# Mutations at the interface between a nanobody and a ComGF family competence protein

The target is a ComGF family competence protein from Erysipelothrix sp. HDW6A.

Target sequence: MTSLLLLSNSLLKVMLNTQVPTISQEELFKVQLLQSLSRASNIMYEDNEISYNYNNDVFVIKQHKSRIIREPGYEILLEGVLSFTANTNFVRVCAKDGCFEIE

Starting nanobody, numbered sequentially along the chain: QVQLAESGGGLVQAGGSLRLSCAASGRTFRIYAMGWFRQAPGKERDFVAGILWRSGKAYYADSVKGRFTITRDNYKNTLYLQMDSLKPEDTAVYYCKGHLTLRGESPLRKVWGQGTLVTVSS

Structure prediction before any mutation:
């Protein structure tokens, strides 16, 4: 029992220390955005900001500094953002390492 | 259109309290959310607190949680910030921000107030 746990811990340390990532922050952002919008109504795009209704409240997703945030709080959805483009056709996020889109 | 007017700023000693108000006025509008931001000299404008207008659900920056309370009065279209246990690092110009729609318009509007100065002396 104890020896198997020690081997598992050693293996886990190697896996955590390797460069192989689990889920990237960009993938987490994609999932969060799609989940938010799938539950939303009255989704609107203006000036690269997304506004939507959920339970009669209105939320806004926008870029502020190098972050994508959700208002009226200051919920950080993604860091390291150079640009955020949002319209009815796509959402595009660019960071130092490249860009990705969500349709 | 719609104007936001802050009031209640001033000079207070550390440990003291202040209450800020932000009144929304103008043509017919519907408020969805409001919030408080602050800007210390030489720094960027930072989030302090926000509130969903209909539900009253409140959000706070970690630096003010437990010391500040955001509230609103639906009938007066007025946002409040009760600031307790004030510290010198709370010194800033405090700005009110509103997320609202104008009568007959779909796009959400973001409106800022002019700011009110809060100075906390040690």
């Amino acid at each position: 029992m104890t020896s198997l746990l020690l081997l598992s811990n050693s293996l886990l340390k190697v896996m955590l220390n390797t460069q192989v990532p689990t889920i990237s922050q960009e993938e987490l952002f994609k999932v969060q955005l799609l989940q938010s919008l799938s539950r939303a109504s009255n989704i609107m795009y203006e000036d690269n900001e997304i506004s939507y209704n959920y339970n009669n409240d209105v939320f806004v997703i926008k870029q502020h500094k190098s972050r994508i945030i959700r208002e009226p709080g200051y919920e950080i959805l993604l860091e390291g953002v150079l640009s955020f483009t949002a319209n009815t056709n796509f959402v595009r996020v660019c960071a130092k390492d490249g860009c990705f889109e969500i349709e | 259109q719609v104007q936001l007017a802050e009031s209640g700023g001033g000079l207070v000693q550390a440990g003291g309290s202040l209450r800020l108000s932000c009144a929304a006025s103008g043509r017919t509008f519907r408020i969805y959310a409001m919030g408080w931001f602050r800007q210390a000299p030489g720094k960027e404008r930072d989030f302090v607190a926000g509130i969903l207008w209909r539900s009253g659900k409140a959000y706070y920056a970690d630096s003010v949680k437990g010391r500040f309370t955001i509230t609103r009065d639906n009938y007066k279209n007025t946002l409040y910030l009760q600031m307790d246990s004030l510290k010198p690092e709370d010194t800033a110009v405090y700005y009110c921000k509103g997320h609202l729609t104008l009568r007959g318009e779909s796009p959400l509007r973001k409106v800022w107030g002019q700011g009110t100065l809060v100075t906390v002396s040690s």

All structures and binding effects described here are inferred by computation, and none is an experimental observation.

## CDR3 and CDR1

The first candidate applies K97H to the starting nanobody, which serves as the template, the best design so far. The template has no reliable placement on the target, so the lysine, at the base of CDR3, has no assignable partner. The candidate is predicted to bind worse. Histidine is shorter and mostly uncharged, but with the mutant also unplaced, neither property can be tied to the result.

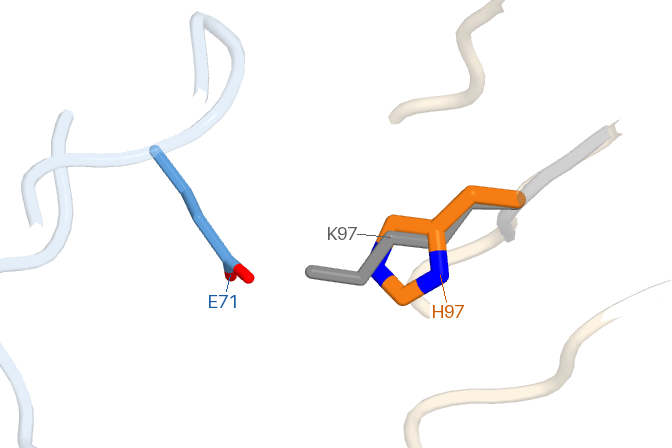
K97H near target E71, with the old binder laid onto the new pose, the old side chain in gray, the new one in orange and target residues in blue. Only one of the repeated predictions is pictured each time, with dashes for its possible hydrogen bonds; the description keeps to bonds found in a majority of the models.

In CDR1, Y32I exchanges a tyrosine of unknown contacts for a branched aliphatic residue. This candidate is inferior by the score, and its position on the target is uncertain. Losing the broad ring or its hydroxyl may matter, though no contact shows this.

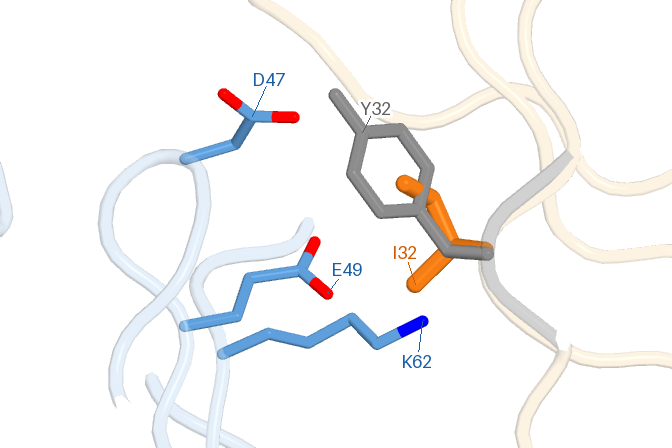
Y32I with target D47, E49 and K62, the old binder superposed on the new pose.

L108T makes a CDR3 leucine, whose partners are likewise undefined, smaller and more polar. The mutant is predicted to bind worse than the template. It has no dependable pose, so a cost from the reduced hydrophobic surface is only a possibility.

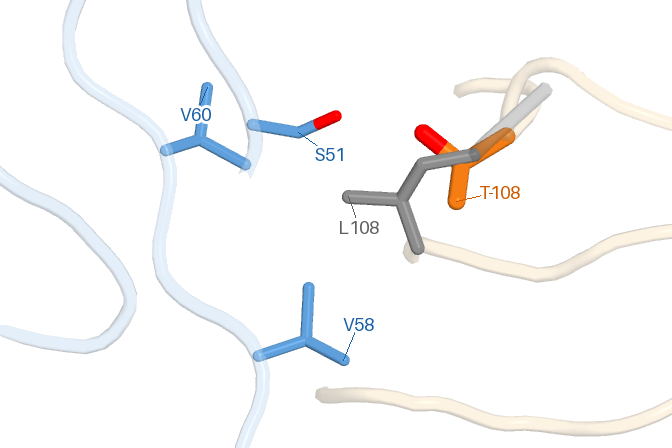
L108T shown with target S51, V58 and V60.

Further along CDR3, K110S replaces a long, positively charged side chain of unknown role with a short neutral one. By the score, the result is inferior. The serine cannot be located against the target, leaving open whether charge or reach is what it lacks.

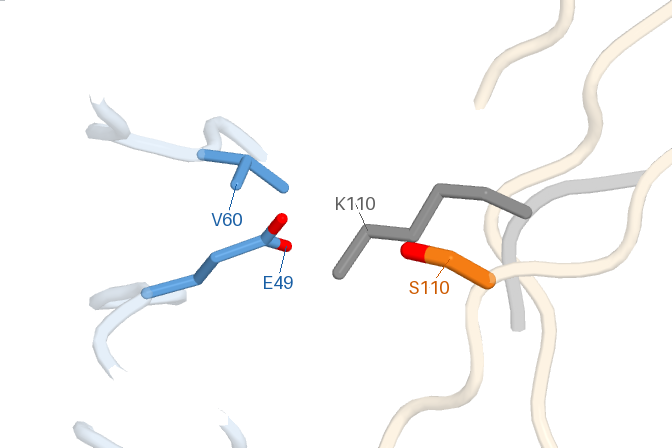
K110S beside target E49 and V60.

H99L substitutes leucine for a CDR3 histidine that has no established contact. Binding is predicted to be worse. Leucine gives up both a flat ring and the ability to form side-chain hydrogen bonds, but the complex is too uncertain to show whether either matters.

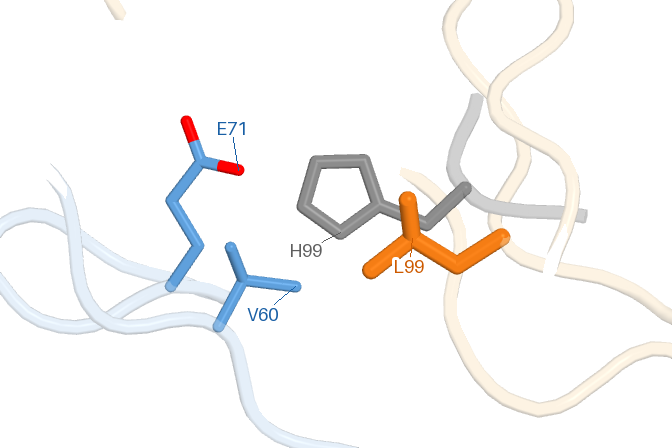
H99L with target V60 and E71.

## CDR2 and CDR3

The template is still the starting nanobody when S55Y enlarges a CDR2 serine with no known partner. The candidate is inferior by the score and settles into no clear orientation. Tyrosine keeps a hydroxyl but carries it much farther from the backbone, which might be awkward in a tight loop.

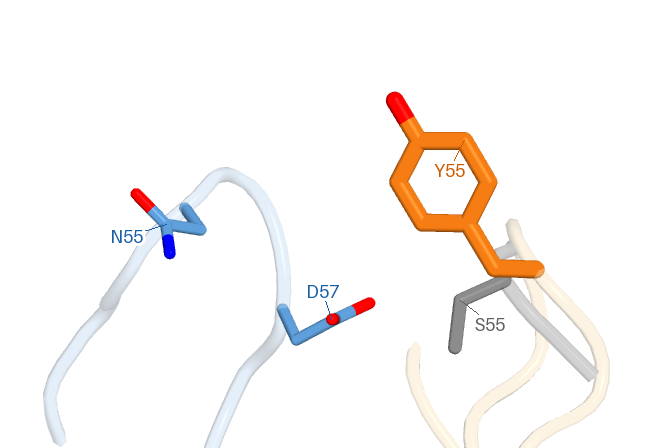
S55Y near target N55 and D57.

L108G returns to the CDR3 leucine, whose contacts remain unknown, and removes its side chain altogether. This mutant is predicted to bind worse, again without a trustworthy pose. Since threonine and glycine both fall short, the leucine may supply useful nonpolar bulk, either to the target or within its own loop.

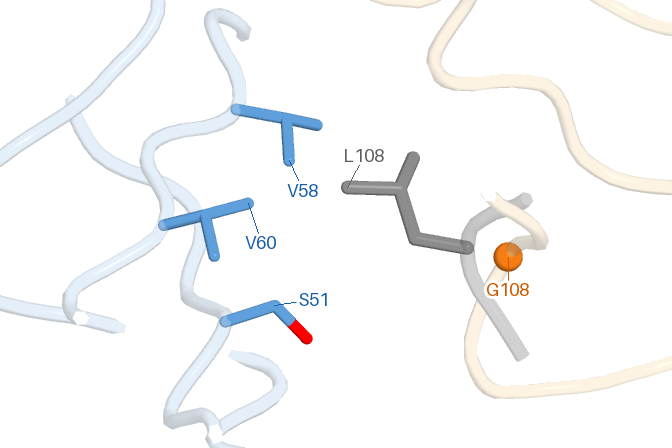
L108G with target S51, V58 and V60.

At the start of CDR2, G50S adds a small polar side chain to a glycine that cannot be placed relative to the target. The candidate proves inferior by the score. No dependable contacts emerge to explain this, although even serine needs more room than glycine and restricts the backbone more.

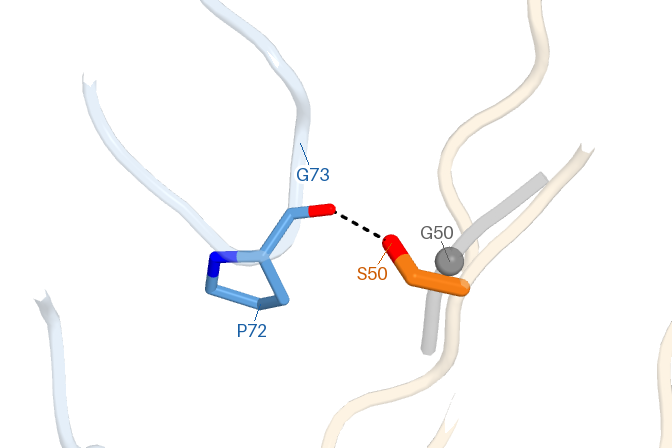
G50S next to target P72 and G73.

K110F tests an aromatic ring in place of the CDR3 lysine, still without a defined partner. It is predicted to bind worse, and the binding mode stays unresolved. Serine and phenylalanine differ greatly in size but both remove the positive charge, which suggests that the charge may be useful.

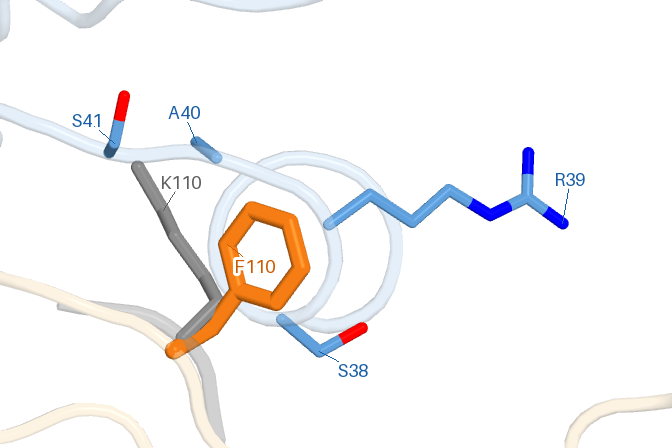
K110F with target S38, R39, A40 and S41, the old binder laid onto the new pose.

## Along the CDR2 strands

Y59L replaces the tyrosine on the far side of the CDR2 hairpin, whose contacts in the template are undetermined. The score marks the candidate as inferior. Leucine preserves hydrophobic character without the ring or hydroxyl, so hydrophobicity alone may be insufficient, but there is no reliable structure of the complex to check.

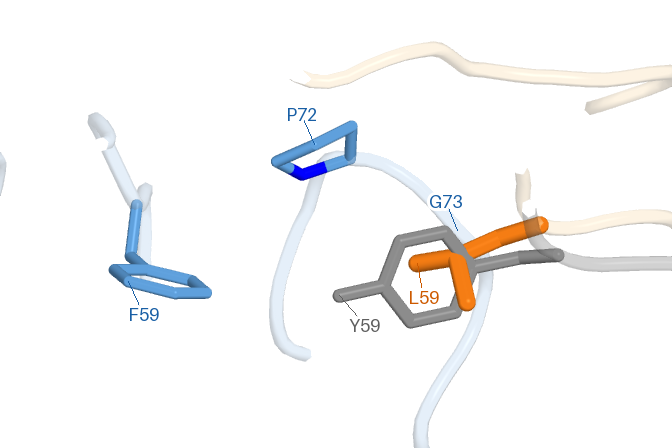
Y59L shown with target F59, P72 and G73.

G50D puts a carboxylate on the CDR2 glycine, which has no assigned neighbor on the target. The mutant is predicted to bind worse and remains unplaced. As with serine, the added volume is a possible cause, and a charge would be a further burden if the site is enclosed.

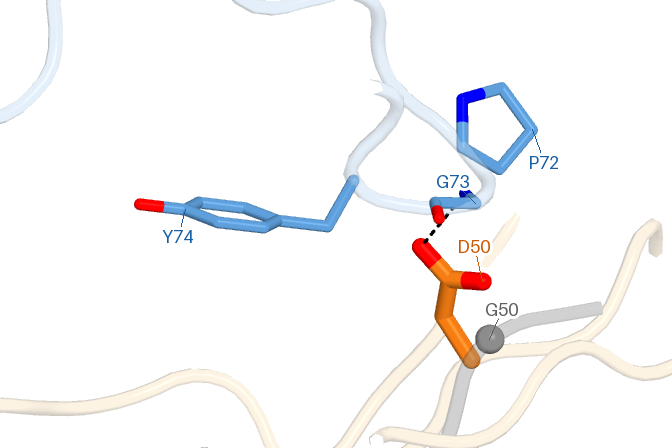
G50D with target P72, G73 and Y74.

The adjacent mutation, I51W, introduces the largest aromatic side chain at an isoleucine with no identified target contact. It is inferior by the score and yields no credible pose. This position usually points into the body of a nanobody, so tryptophan may disturb the support for CDR2.

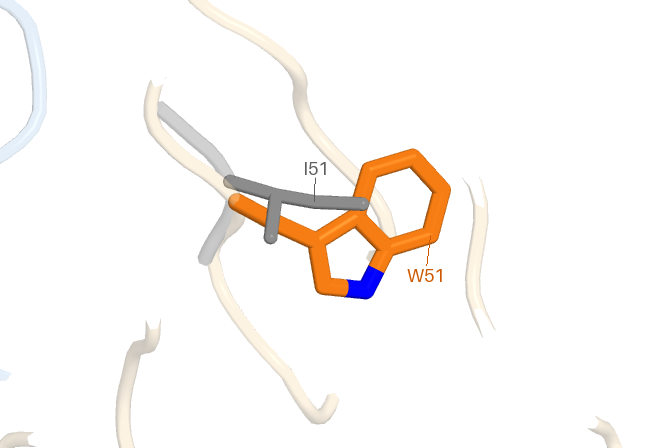
I51W, with no target residue close enough to be drawn.

Y59R trades the CDR2 tyrosine, its partners still unknown, for a flexible cation. The prediction is again for worse binding. Arginine offers a planar end group and several hydrogen-bond donors, but no interaction with the target can be assigned to it.

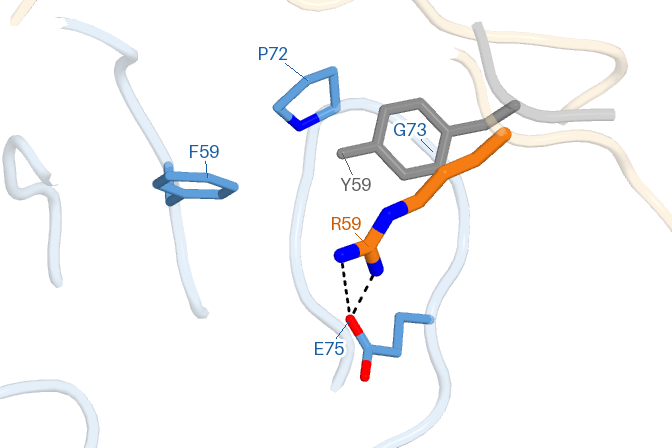
Y59R near target F59, P72, G73 and E75.

With Y59Q, the same unplaced tyrosine becomes a neutral amide. This candidate is inferior by the score, and its orientation is uncertain. Nonpolar, charged and neutral polar replacements have all fared worse, which points tentatively to the aromatic side chain they all remove.

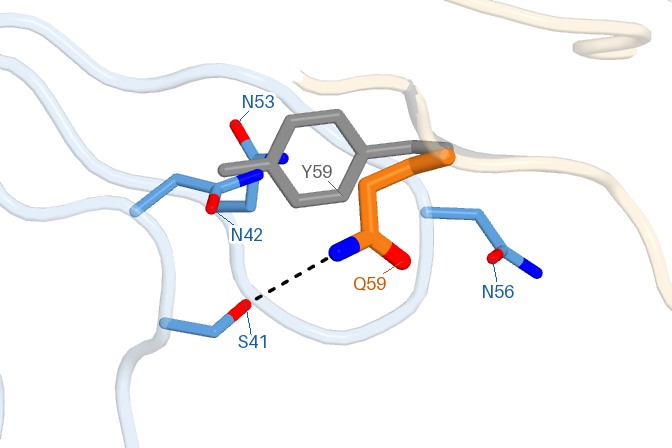
Y59Q with target S41, N42, N53 and N56, the old binder superposed on the new pose.

G50L gives the CDR2 glycine, still without known contacts, a bulky hydrocarbon side chain. The candidate is predicted to bind worse and has no convincing placement. Serine, aspartate and leucine share little beyond being larger and more constrained than glycine, so limited space or backbone freedom is the simplest inference.

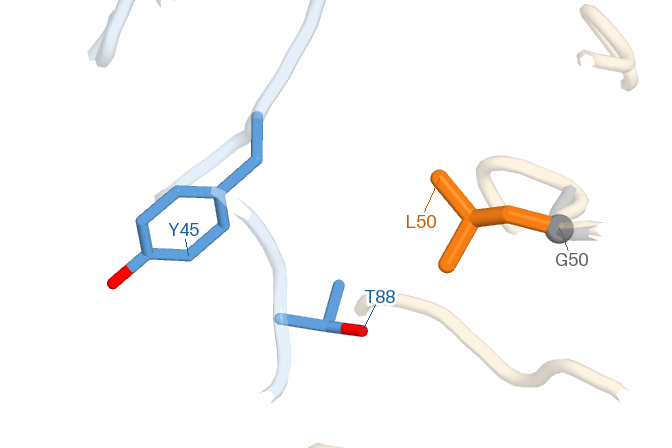
G50L with target Y45 and T88, the old binder laid onto the new pose.

L52Q changes another CDR2 residue with undefined contacts, turning a leucine into a polar side chain of similar size. This candidate is predicted to bind far better, and it becomes the template. The complex now has a defined pose, in which binder Q52 rests against target D57 and P72 and forms a hydrogen bond to the backbone of target V58.

The amide is the likely reason. Target V58 lies in a strand, and an exposed backbone group there needs a polar partner that leucine cannot provide. Glutamine can satisfy it while still packing against the proline. Because hydrogen bonds are directional, this one may also help fix the orientation of the whole nanobody.

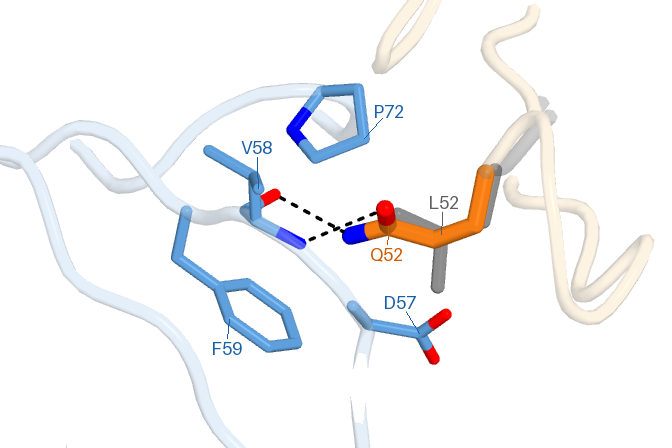
L52Q with target D57, V58, F59 and P72.

## CDR3 and CDR1 beside the target strands

On the template carrying L52Q, S106D adds a negative charge to a CDR3 serine that only grazes target M44. The candidate is about level by the score, and the mutation is not carried forward. The aspartate makes no persistent contact with the target, while elsewhere binder H99 gains packing against target V60 and E71 without a net benefit. Position 106 probably lies at the rim of the interface, where solvent can accommodate either side chain.

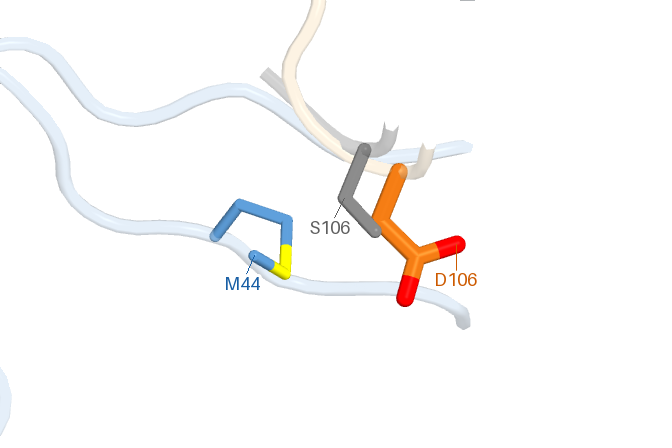
S106D beside target M44.

A33L enlarges a CDR1 alanine that sits against target P72. The mutant is predicted to bind worse, so the template keeps its alanine. The leucine retains the contact with target P72 and reaches target V58, while binder F47 gains packing on target P72 and binder K110 forms a salt bridge with target D47.

Several polar interactions disappear, however: the salt bridge from binder E44 to target K65, and the hydrogen bonds from binder S55 to target D57 and from binder H99 to target E71. Changes spread this widely suggest that the larger side chain shifts the nanobody on the target, costing more than the extra hydrophobic contact returns.

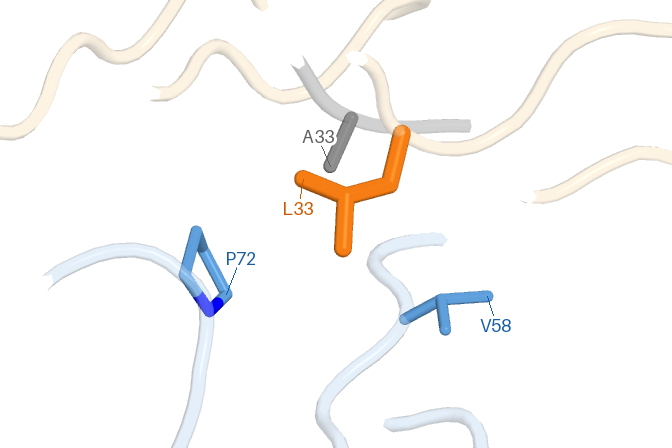
A33L with target V58 and P72.

H99F, also made on the L52Q template, replaces the CDR3 histidine that forms a hydrogen bond with target E71. The candidate is far superior by the score and becomes the new template. Phenylalanine cannot keep that bond, but it packs against target V60, E71 and P72. A close approach between two positive charges, binder K110 and target K62, also disappears.

The valine, the proline and the methylene groups of the glutamate offer a largely nonpolar surface, which probably suits a phenyl ring better than a polar imidazole. Relief of the repulsion may contribute too. H99L was predicted to bind worse, so hydrophobicity is no guarantee. That mutation was made without Q52, however, and the comparison cannot separate a need for an aromatic ring from a need for the pose that Q52 supports.

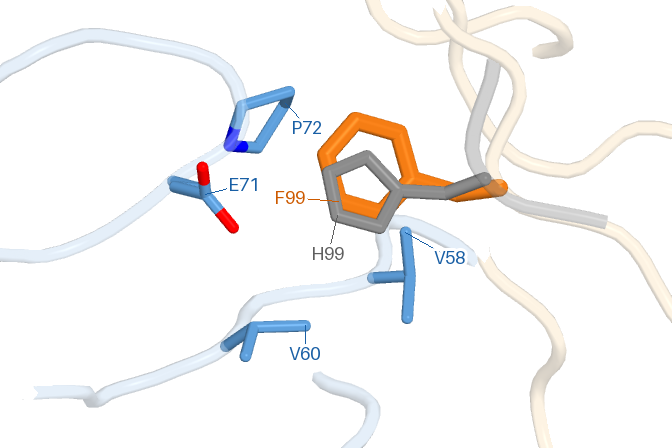
H99F with target V58, V60, E71 and P72.

## The interface as a whole

The best design is L52Q/H99F. It is predicted to bind far better than the starting nanobody, and its modelled interface is well defined.

Final sequence: QVQLAESGGGLVQAGGSLRLSCAASGRTFRIYAMGWFRQAPGKERDFVAGIQWRSGKAYYADSVKGRFTITRDNYKNTLYLQMDSLKPEDTAVYYCKGFLTLRGESPLRKVWGQGTLVTVSS

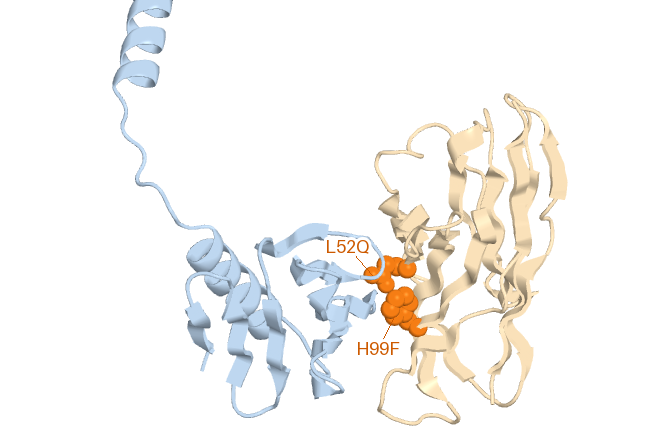
The final complex, with the target in pale blue, the binder in pale orange and the side chains that differ from the start as orange spheres.

The predictions favor a binder that covers target V58, V60 and the loop from P72 to Y74. The clearest preferences are an amide at binder position 52, which bonds to the backbone of target V58, and phenylalanine at position 99 alongside it. Binder A33 and Y59 also meet target P72, Y59 extends to target G73, and framework F47 lies against target G73 and Y74. Binder Y32 and L108 both touch target V58, consistent with keeping aromatic side chains at positions 32 and 59 and nonpolar bulk at 108, although those positions were varied only before a pose was defined.

Around this patch, the models favor complementary polar groups. Binder K97 pairs with target E71, despite lying near the like charge of target K62, and binder K110 pairs with target E49. Framework E44 and D46 both form salt bridges with target K65. In CDR2, binder S55 makes a hydrogen bond with target D57, and binder R54 leans against target N56.

The predictions argue against removing either CDR3 lysine, giving position 50 a side chain, or adding bulk at positions 33, 51 and 55. A negative charge at position 106 brings no apparent benefit. On this target, the computed preference is for a satisfied strand backbone and close aromatic packing, with small residues kept where a larger one could displace the surrounding polar contacts.